An arginine juts from a helix of bacterial glutaredoxin, and the starting antibody Fv meets it with both acidic and greasy side chains. Nearby on the target are an exposed phenylalanine, a threonine-cysteine-proline stretch and a second helix.

Target: MKDNYIYCSDTCPFCQRAYQLLEKRGVSFKKRHVKTQNDWDEVAEKTNRNTVPQIFINGTHIGGFDDLVAADQSGKLSKILNG

Starting design: VH: EVQLVQSGAEVKKPGASVKVSCKASGYTITSYGIYWVRQAPGQGLEWIGEIIAVIDTLNFNEKFKSRATLTVDTSTSTAYLELSSLRSEDTAVYYCARESRNDYWGQGTLVTVSS VL: DIQMTQSPSSLSASVGDRVTITCKASQNIDIWLAWFQQKPGKAPKGLIRSQYGLQSGVPSRFSGSGSGTDFTLTISSLQPEDFATYYCQQYSPNTITFGQGTKVEIK

Modelled complex:
């Protein structure tokens, strides 16, 4: 089983919302705090993006909070979690 | 196209309540936070609170927390602000807005509180 | 409670001028700041959310800068449609606070 994790920061409002949505869905995850340039370089390498949150579920890059909500609504998140 | 369409102007007496509606179209209303802002005549913008239905979250400006109720009716795709115990200083235009990459605002609802 | 203070409260400028508006937060809000434009009798219009940059349809003459407590909105070459009131908004995690507004008028 691959890890669930979020590239995030403590002050990010959409990161807080992503945590809340995953918690509501009973999904455990690890926070990968983005603080240094090396952290941002890692985000860019894995996602081709320069923003937080960046959400990974079972190895799949979901995207940011808006993408997580879309995946949840469409049933895609449930399929990734159960597949 | 994303749109937020609000209910019409209201005239209320002090002590009454008002319920302003905000009908969302072009997206699923539960997917994004809806926040409410008011603007008294000649004044700036004042945040009242927000509802993020997909995560069952309500956040309030403490000034309004005891008098404001925020709800979403998913069957009609409509968000509501109810403000109770109205006073003359509650006279304002009330706006709903969607918080996202691109912000969308309702057209505003004038609520006038007068004896 | 996070307070947002804009300056100036108003300014007069001519078409073509470079205009700067500042917004100061009472505590560190990192990058979580937005800018809105409002014309009389109209709802506010989103210009910038710092995490995303310019909102869709906003001209490139608008730009935002800053982090922490000090933020600036710049209009590089003021156009006739830019005469309006501008608000900053902090949105760090569980609250939203607006600045008091800056009115940009024709000189």
């Amino acid at each position: 089983m691959k890890d669930n994790y979020i590239y995030c920061s403590d002050t990010c409002p959409f990161c807080q919302r992503a945590y809340q949505l995953l918690e509501k869905r009973g999904v455990s995850f690890k926070k990968r705090h983005v603080k240094t340039q090396n952290d941002w370089d890692e985000v860019a390498e894995k996602t081709n993006r320069n923003t937080v949150p960046q959400i990974f579920i079972n190895g799949t890059h979901i995207g940011g909070f808006d993408d997580l909500v879309a995946a949840d609504q469409s049933g895609k998140l449930s399929k990734i979690l159960n597949g | 196209e994303v749109q937020l369409v609000q209910s019409g102007a209201e005239v209320k007496k002090p002590g009454a309540s008002v319920k302003v509606s905000c009908k969302a179209s072009g997206y699923t209303i539960t997917s994004y936070g809806i926040y409410w802002v008011r603007q008294a005549p000649g004044q700036g913008l004042e945040w009242i609170g927000e509802i993020i239905a997909v995560i069952d979250t309500l956040n309030f400006n403490e000034k309004f927390k005891s008098r404001a109720t925020l709800t979403v009716d998913t069957s009609t795709s409509t968000a509501y602000l109810e403000l109770s115990s109205l006073r003359s200083e509650d006279t304002a235009v009330y706006y709903c807005a969607r918080e996202s990459r691109n912000d969308y605002w309702g057209q505003g609802t004038l609520v006038t509180v007068s004896s | 409670d996070i307070q947002m203070t804009q300056s100036p409260s108003s300014l007069s400028a001519s078409v073509g001028d470079r205009v700067t508006i500042t917004c100061k937060a009472s505590q560190n809000i990192d990058i979580w700041l937005a800018w809105f434009q409002q014309k009389p009798g109209k709802a506010p219009k989103g210009l910038i959310r710092s995490q995303y940059g310019l909102q869709s349809g906003v001209p490139s003459r608008f730009s935002g800068s800053g982090s922490g407590t000090d933020f600036t909105l710049t209009i590089s070459s003021l156009q006739p449609e830019d005469f309006a009131t501008y608000y900053c908004q902090q949105y760090s995690p569980n609250t939203i606070t607006f600045g008091q507004g800056t009115k940009v008028e024709i000189k």

Every structure and binding outcome here is a computer prediction, and none comes from an experiment. Residues are numbered sequentially along each chain, not by an antibody scheme, and those marked heavy or light belong to the binder.

At the start, target Arg17 forms salt bridges with heavy Glu50 and Glu99 and lies against heavy Ile52 and Ile55. The heavy CDR1 loop reaches target Gln73, while light Trp32 covers target Thr11 to Pro13. Each candidate is built from and compared with the template, the best design so far.

Problem: What does light P93G, in CDR3, do?

Solution: Predicted binding is about the same, so the template stays. Proline rests against target Gln16, whereas glycine only grazes target Thr11 and Pro13, and light Ser92 loses its hydrogen bond. New packing between heavy Val54 and target Val69 may offset these losses.

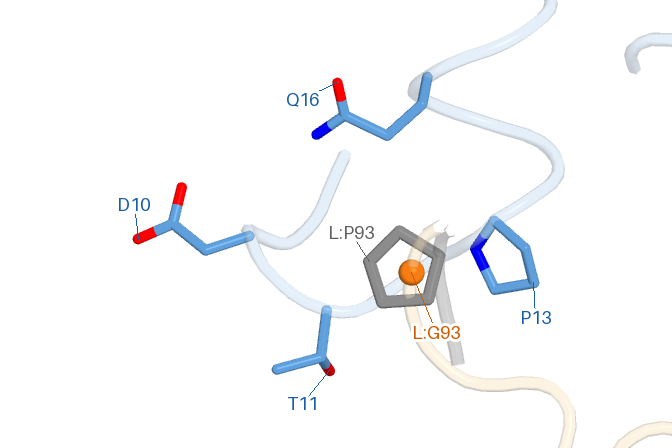
Light P93G near target Thr11, Pro13 and Gln16, with the old side chain gray, the new one orange and target residues blue. The close-ups each come from a single predicted structure, whose polar contacts are dashed; only those that persist from model to model count as bonds in the text.

Problem: How does heavy I55P, in CDR2, fare?

Solution: It ranks far lower. Isoleucine lies across target Arg17, Gln20 and Leu21, but with proline no reliable complex emerges. The ring probably gives up that coverage and may distort the loop.

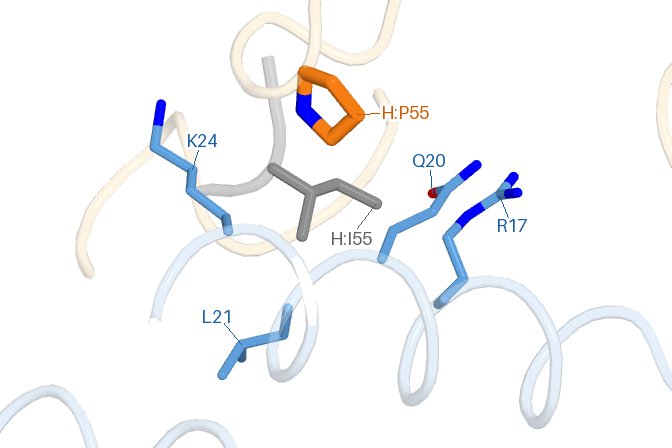
Heavy I55P with target Arg17, Gln20, Leu21 and Lys24.

Problem: What about heavy I52N/light S92G, in CDR2 and CDR3 respectively?

Solution: The pair is predicted to weaken binding. It replaces the isoleucine against target Arg17 and the serine that hydrogen-bonds to the backbone of target Thr11. The new pose is too uncertain to read, and this candidate cannot separate the two mutations.

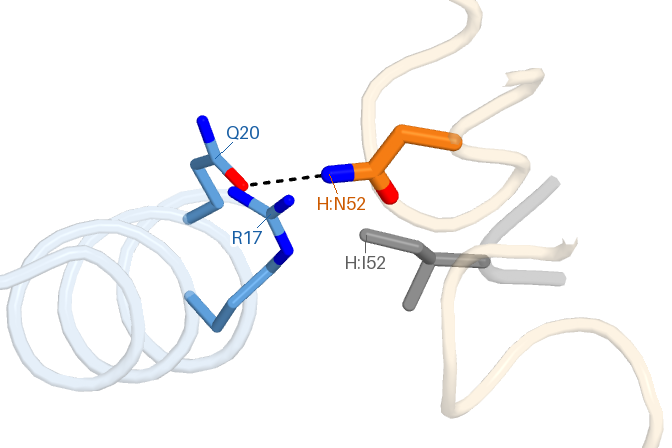
Heavy I52N with target Arg17 and Gln20.

Problem: What follows from heavy T28N/light Q51D, in CDR1 and CDR2 respectively?

Solution: Predicted binding is stronger, and this becomes the template. Both positions loosen their own contacts, heavy 28 with target Gln73 and light 51 with target Phe14. Elsewhere, heavy Val54 settles against target Val69, light Asp30 against target Thr11 and light Trp32 against target Phe14, while heavy Tyr32 and Glu99 lose packing. The benefit may come from this resettling, and neither mutation can claim it alone.

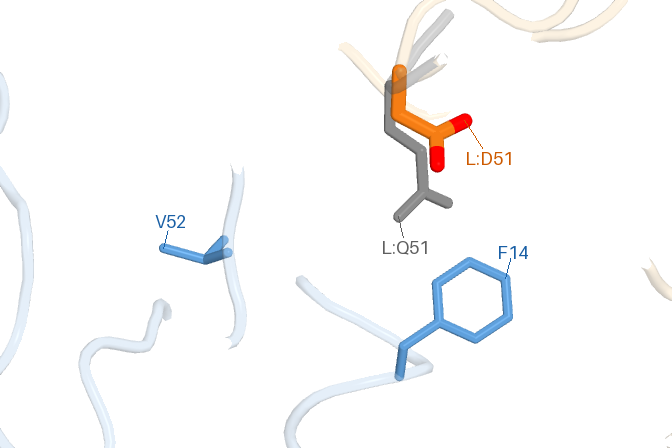
Light Q51D with target Phe14 and Val52.

Problem: Does heavy G33A, in CDR1, make a difference?

Solution: This candidate is more likely to bind, by the model, and takes over as template. Glycine has no stable contact, while alanine brushes target Arg17. Light Tyr91 gains packing on target Phe14, and heavy Val54 loses a backbone hydrogen bond to target Lys24. The methyl group may fill a small gap or steady the loop.

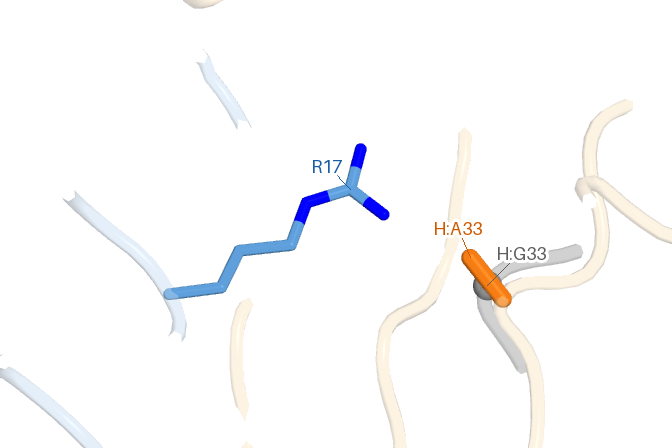
Heavy G33A with target Arg17.

Problem: Where does light P93T rank?

Solution: It ranks lower. Proline sits against target Pro13 in this template, but threonine finds no lasting partner. Light Ser92 and heavy Thr57 lose hydrogen bonds, and light Trp32 slips off target Phe14, suggesting a disturbance that spreads beyond the loop.

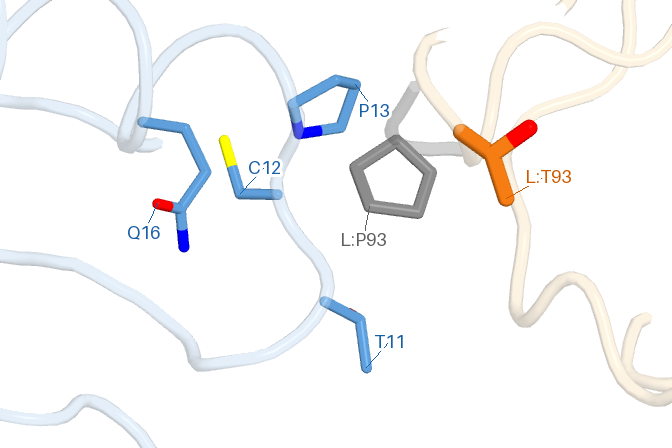
Light P93T with target Thr11, Cys12, Pro13 and Gln16.

Problem: What is the effect of light T95V, also in CDR3?

Solution: Predicted binding is essentially unchanged, and the mutation is not kept. Neither side chain holds a target contact, which probably explains why trading a hydroxyl for a methyl matters little.

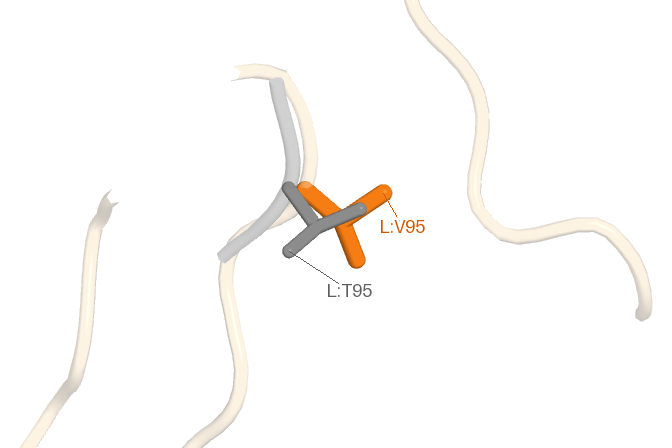
Light T95V, with no target residue close enough to draw.

Problem: How does heavy S31T, in CDR1, compare?

Solution: Predicted binding is weaker. Threonine keeps serine's hydrogen bond to target Gln73 and adds packing against target Val69, so the contacts do not explain the drop.

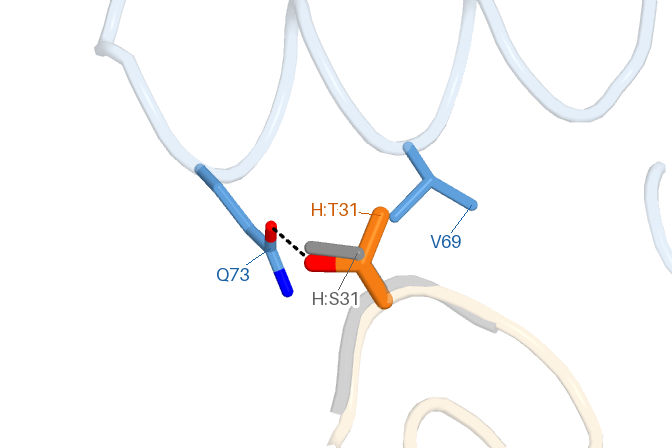
Heavy S31T with target Val69 and Gln73.

Problem: What happens with heavy I52T?

Solution: By the model, the candidate is far less likely to bind. Threonine only skims target Arg17, where isoleucine packs, and light Pro93 comes away from target Pro13. Arginine has a hydrocarbon stem as well as a charge, and it seems to need a substantial nonpolar neighbor here.

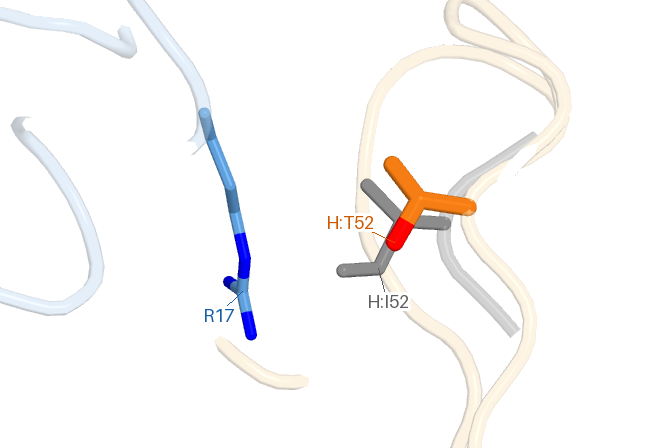
Heavy I52T with target Arg17.

Problem: What does heavy T30G, in CDR1, do?

Solution: It is predicted to weaken binding greatly. Threonine hydrogen-bonds to target Gln73, and glycine offers no replacement. Heavy Val54 and light Pro93 lose packing, although heavy Val54 regains its bond to target Lys24 and heavy Glu99 returns to target Phe14. The missing hydroxyl and a floppier loop are both plausible causes.

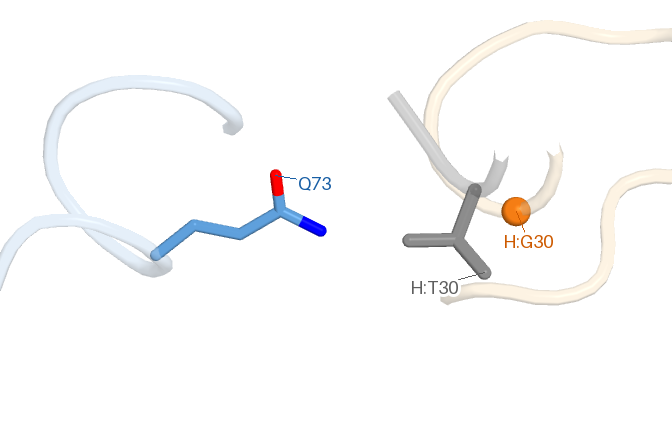
Heavy T30G with target Gln73.

Problem: How does light S92G fare on its own?

Solution: It ranks about level, and the template stands. Glycine drops the hydrogen bond to the target Thr11 backbone and just brushes target Pro13, while light Trp32 loses packing on target Phe14. That bond looks dispensable, which points to heavy I52N as the likelier cost in the earlier pair, though the template has since changed.

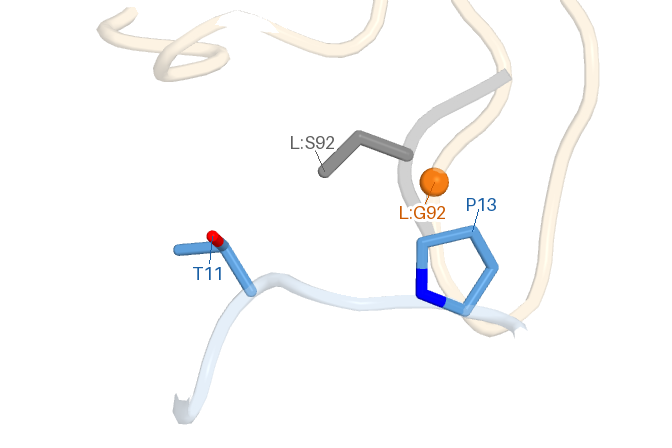
Light S92G with target Thr11 and Pro13.

Problem: What about heavy Y32D, in CDR1?

Solution: The candidate is less likely to bind, by the model. Tyrosine lightly touches target Asp66, while aspartate makes no stable contact. An acid near another acid may be unfavorable, and a new salt bridge from heavy Arg101 to target Asp66 does not rescue it.

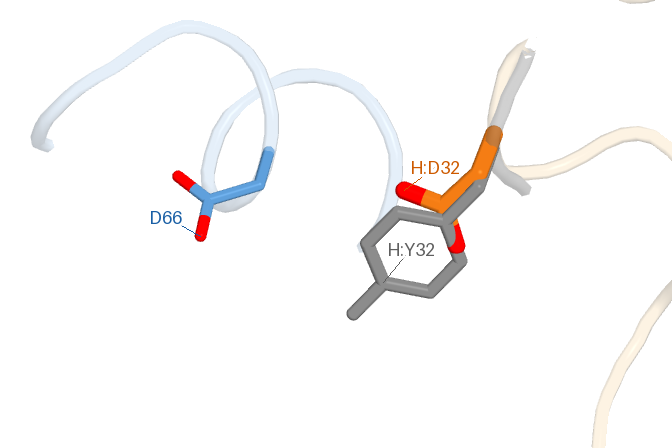
Heavy Y32D with target Asp66.

Problem: What comes of heavy N102D/light S92V, one in each CDR3?

Solution: Together they are predicted to strengthen binding, and both enter the template. Heavy 102 has no steady target contact before or after. Light Val92 trades serine's hydrogen bond for a glancing touch on target Pro13. Meanwhile, light Pro93 gains packing on target Thr11, and heavy Val54 meets target Leu21 and recovers its backbone bond to target Lys24. The gain may be indirect and cannot be assigned to either mutation.

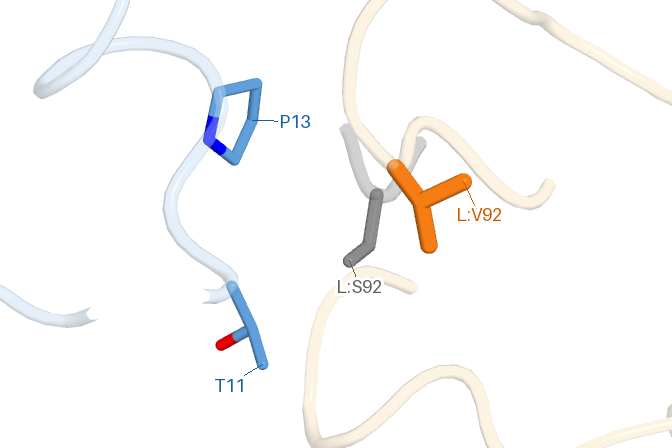
Light S92V with target Thr11 and Pro13.

Problem: Where does heavy S31Y rank?

Solution: It ranks far lower. Tyrosine spreads over target Leu21, Val69, Asp72 and Gln73 and hydrogen-bonds to that aspartate. However, the bonds from heavy 30 and 31 to target Gln73 disappear, as does packing by heavy Tyr32 and Val54. The big ring seems to make its contacts at its neighbors' expense.

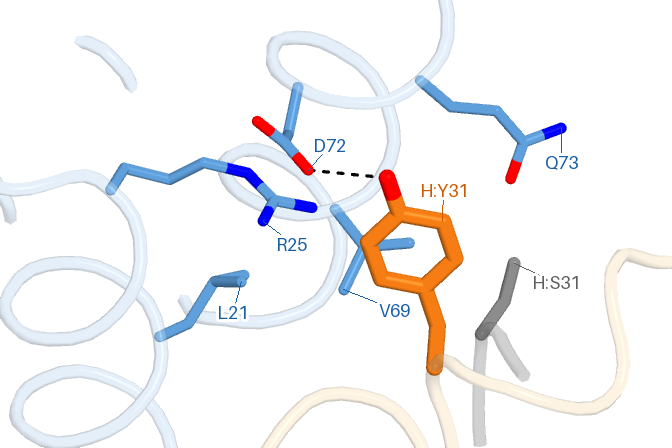
Heavy S31Y with target Leu21, Val69, Asp72 and Gln73, the old binder laid onto the new pose.

Problem: How does heavy N28T/light P93I compare?

Solution: Predicted binding is weaker. Heavy 28, back to threonine, still only grazes target Gln73. Isoleucine keeps proline's contacts with target Thr11 and Gln16 but swaps Pro13 for Cys12, and heavy Val54 loses its bond to target Lys24. Given light P93T, a branched side chain may fit this position poorly, though the pair leaves that open.

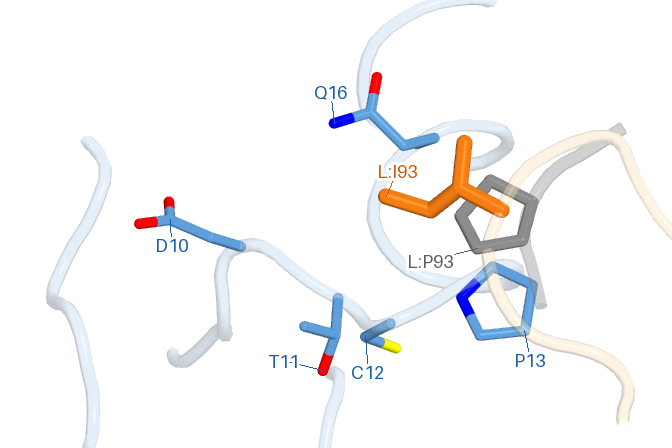
Light P93I with target Thr11, Cys12, Pro13 and Gln16.

Problem: What is the effect of heavy N28Q/I52S?

Solution: The model finds this candidate much less likely to bind. Glutamine packs more closely on target Gln73, but serine leaves target Arg17, as does heavy Ile55. Heavy Thr30 and Val54 also lose contacts, while heavy Tyr32 and light Asp51 gain some. Heavy I52T suggests that uncovering the arginine is the main cost, although neither mutation is isolated here.

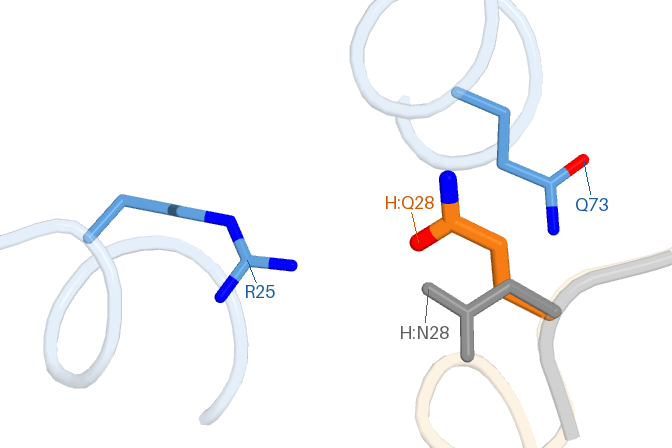
Heavy N28Q with target Arg25 and Gln73, the old binder laid onto the new pose.

The best design carries heavy T28N/G33A/N102D and light Q51D/S92V. It ranks far higher than the start, and its interface is predicted with confidence.

Final design: VH: EVQLVQSGAEVKKPGASVKVSCKASGYNITSYAIYWVRQAPGQGLEWIGEIIAVIDTLNFNEKFKSRATLTVDTSTSTAYLELSSLRSEDTAVYYCARESRDDYWGQGTLVTVSS VL: DIQMTQSPSSLSASVGDRVTITCKASQNIDIWLAWFQQKPGKAPKGLIRSDYGLQSGVPSRFSGSGSGTDFTLTISSLQPEDFATYYCQQYVPNTITFGQGTKVEIK

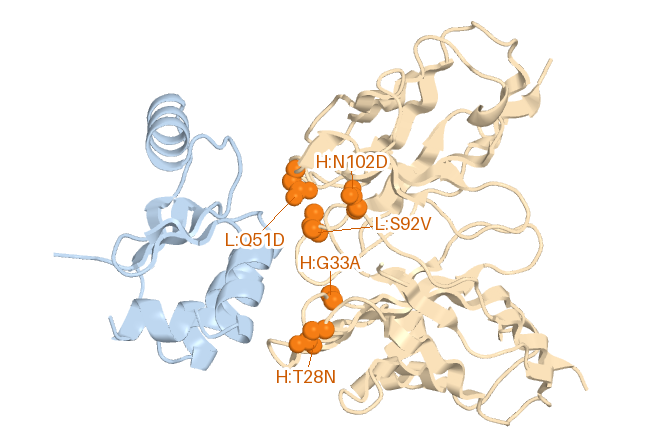
The final complex, with the target pale blue, the binder pale orange and side chains that differ from the start as orange spheres.

What does this target want? Around target Arg17, the predictions favor charge together with nonpolar cover: glutamates at heavy 50 and 99, isoleucines at heavy 52 and 55, and alanine over glycine at heavy 33. Alongside, heavy Val54 rests on target Leu21 and Val69, and heavy Asp56 pairs with target Lys24. Target Gln73 is best served by small hydrogen-bonding side chains, heavy Thr30 and Ser31.

Target Thr11 to Phe14 is covered by the rings of light Trp32, Tyr91 and Pro93, helped by light Asp30 and Arg49. Of these, only Pro93 is varied, so the others, like the heavy-chain salt bridges and Val54, are supported by modelled contacts alone. Light 92 and 95 tolerate the changes tried.

The predictions argue against small polar residues at heavy 52, proline at heavy 55, glycine at heavy 30, extra bulk at heavy 31, aspartate at heavy 32, and threonine or perhaps isoleucine at light 93. They favor side chains that leave the surrounding interface well seated, even when those make little contact themselves.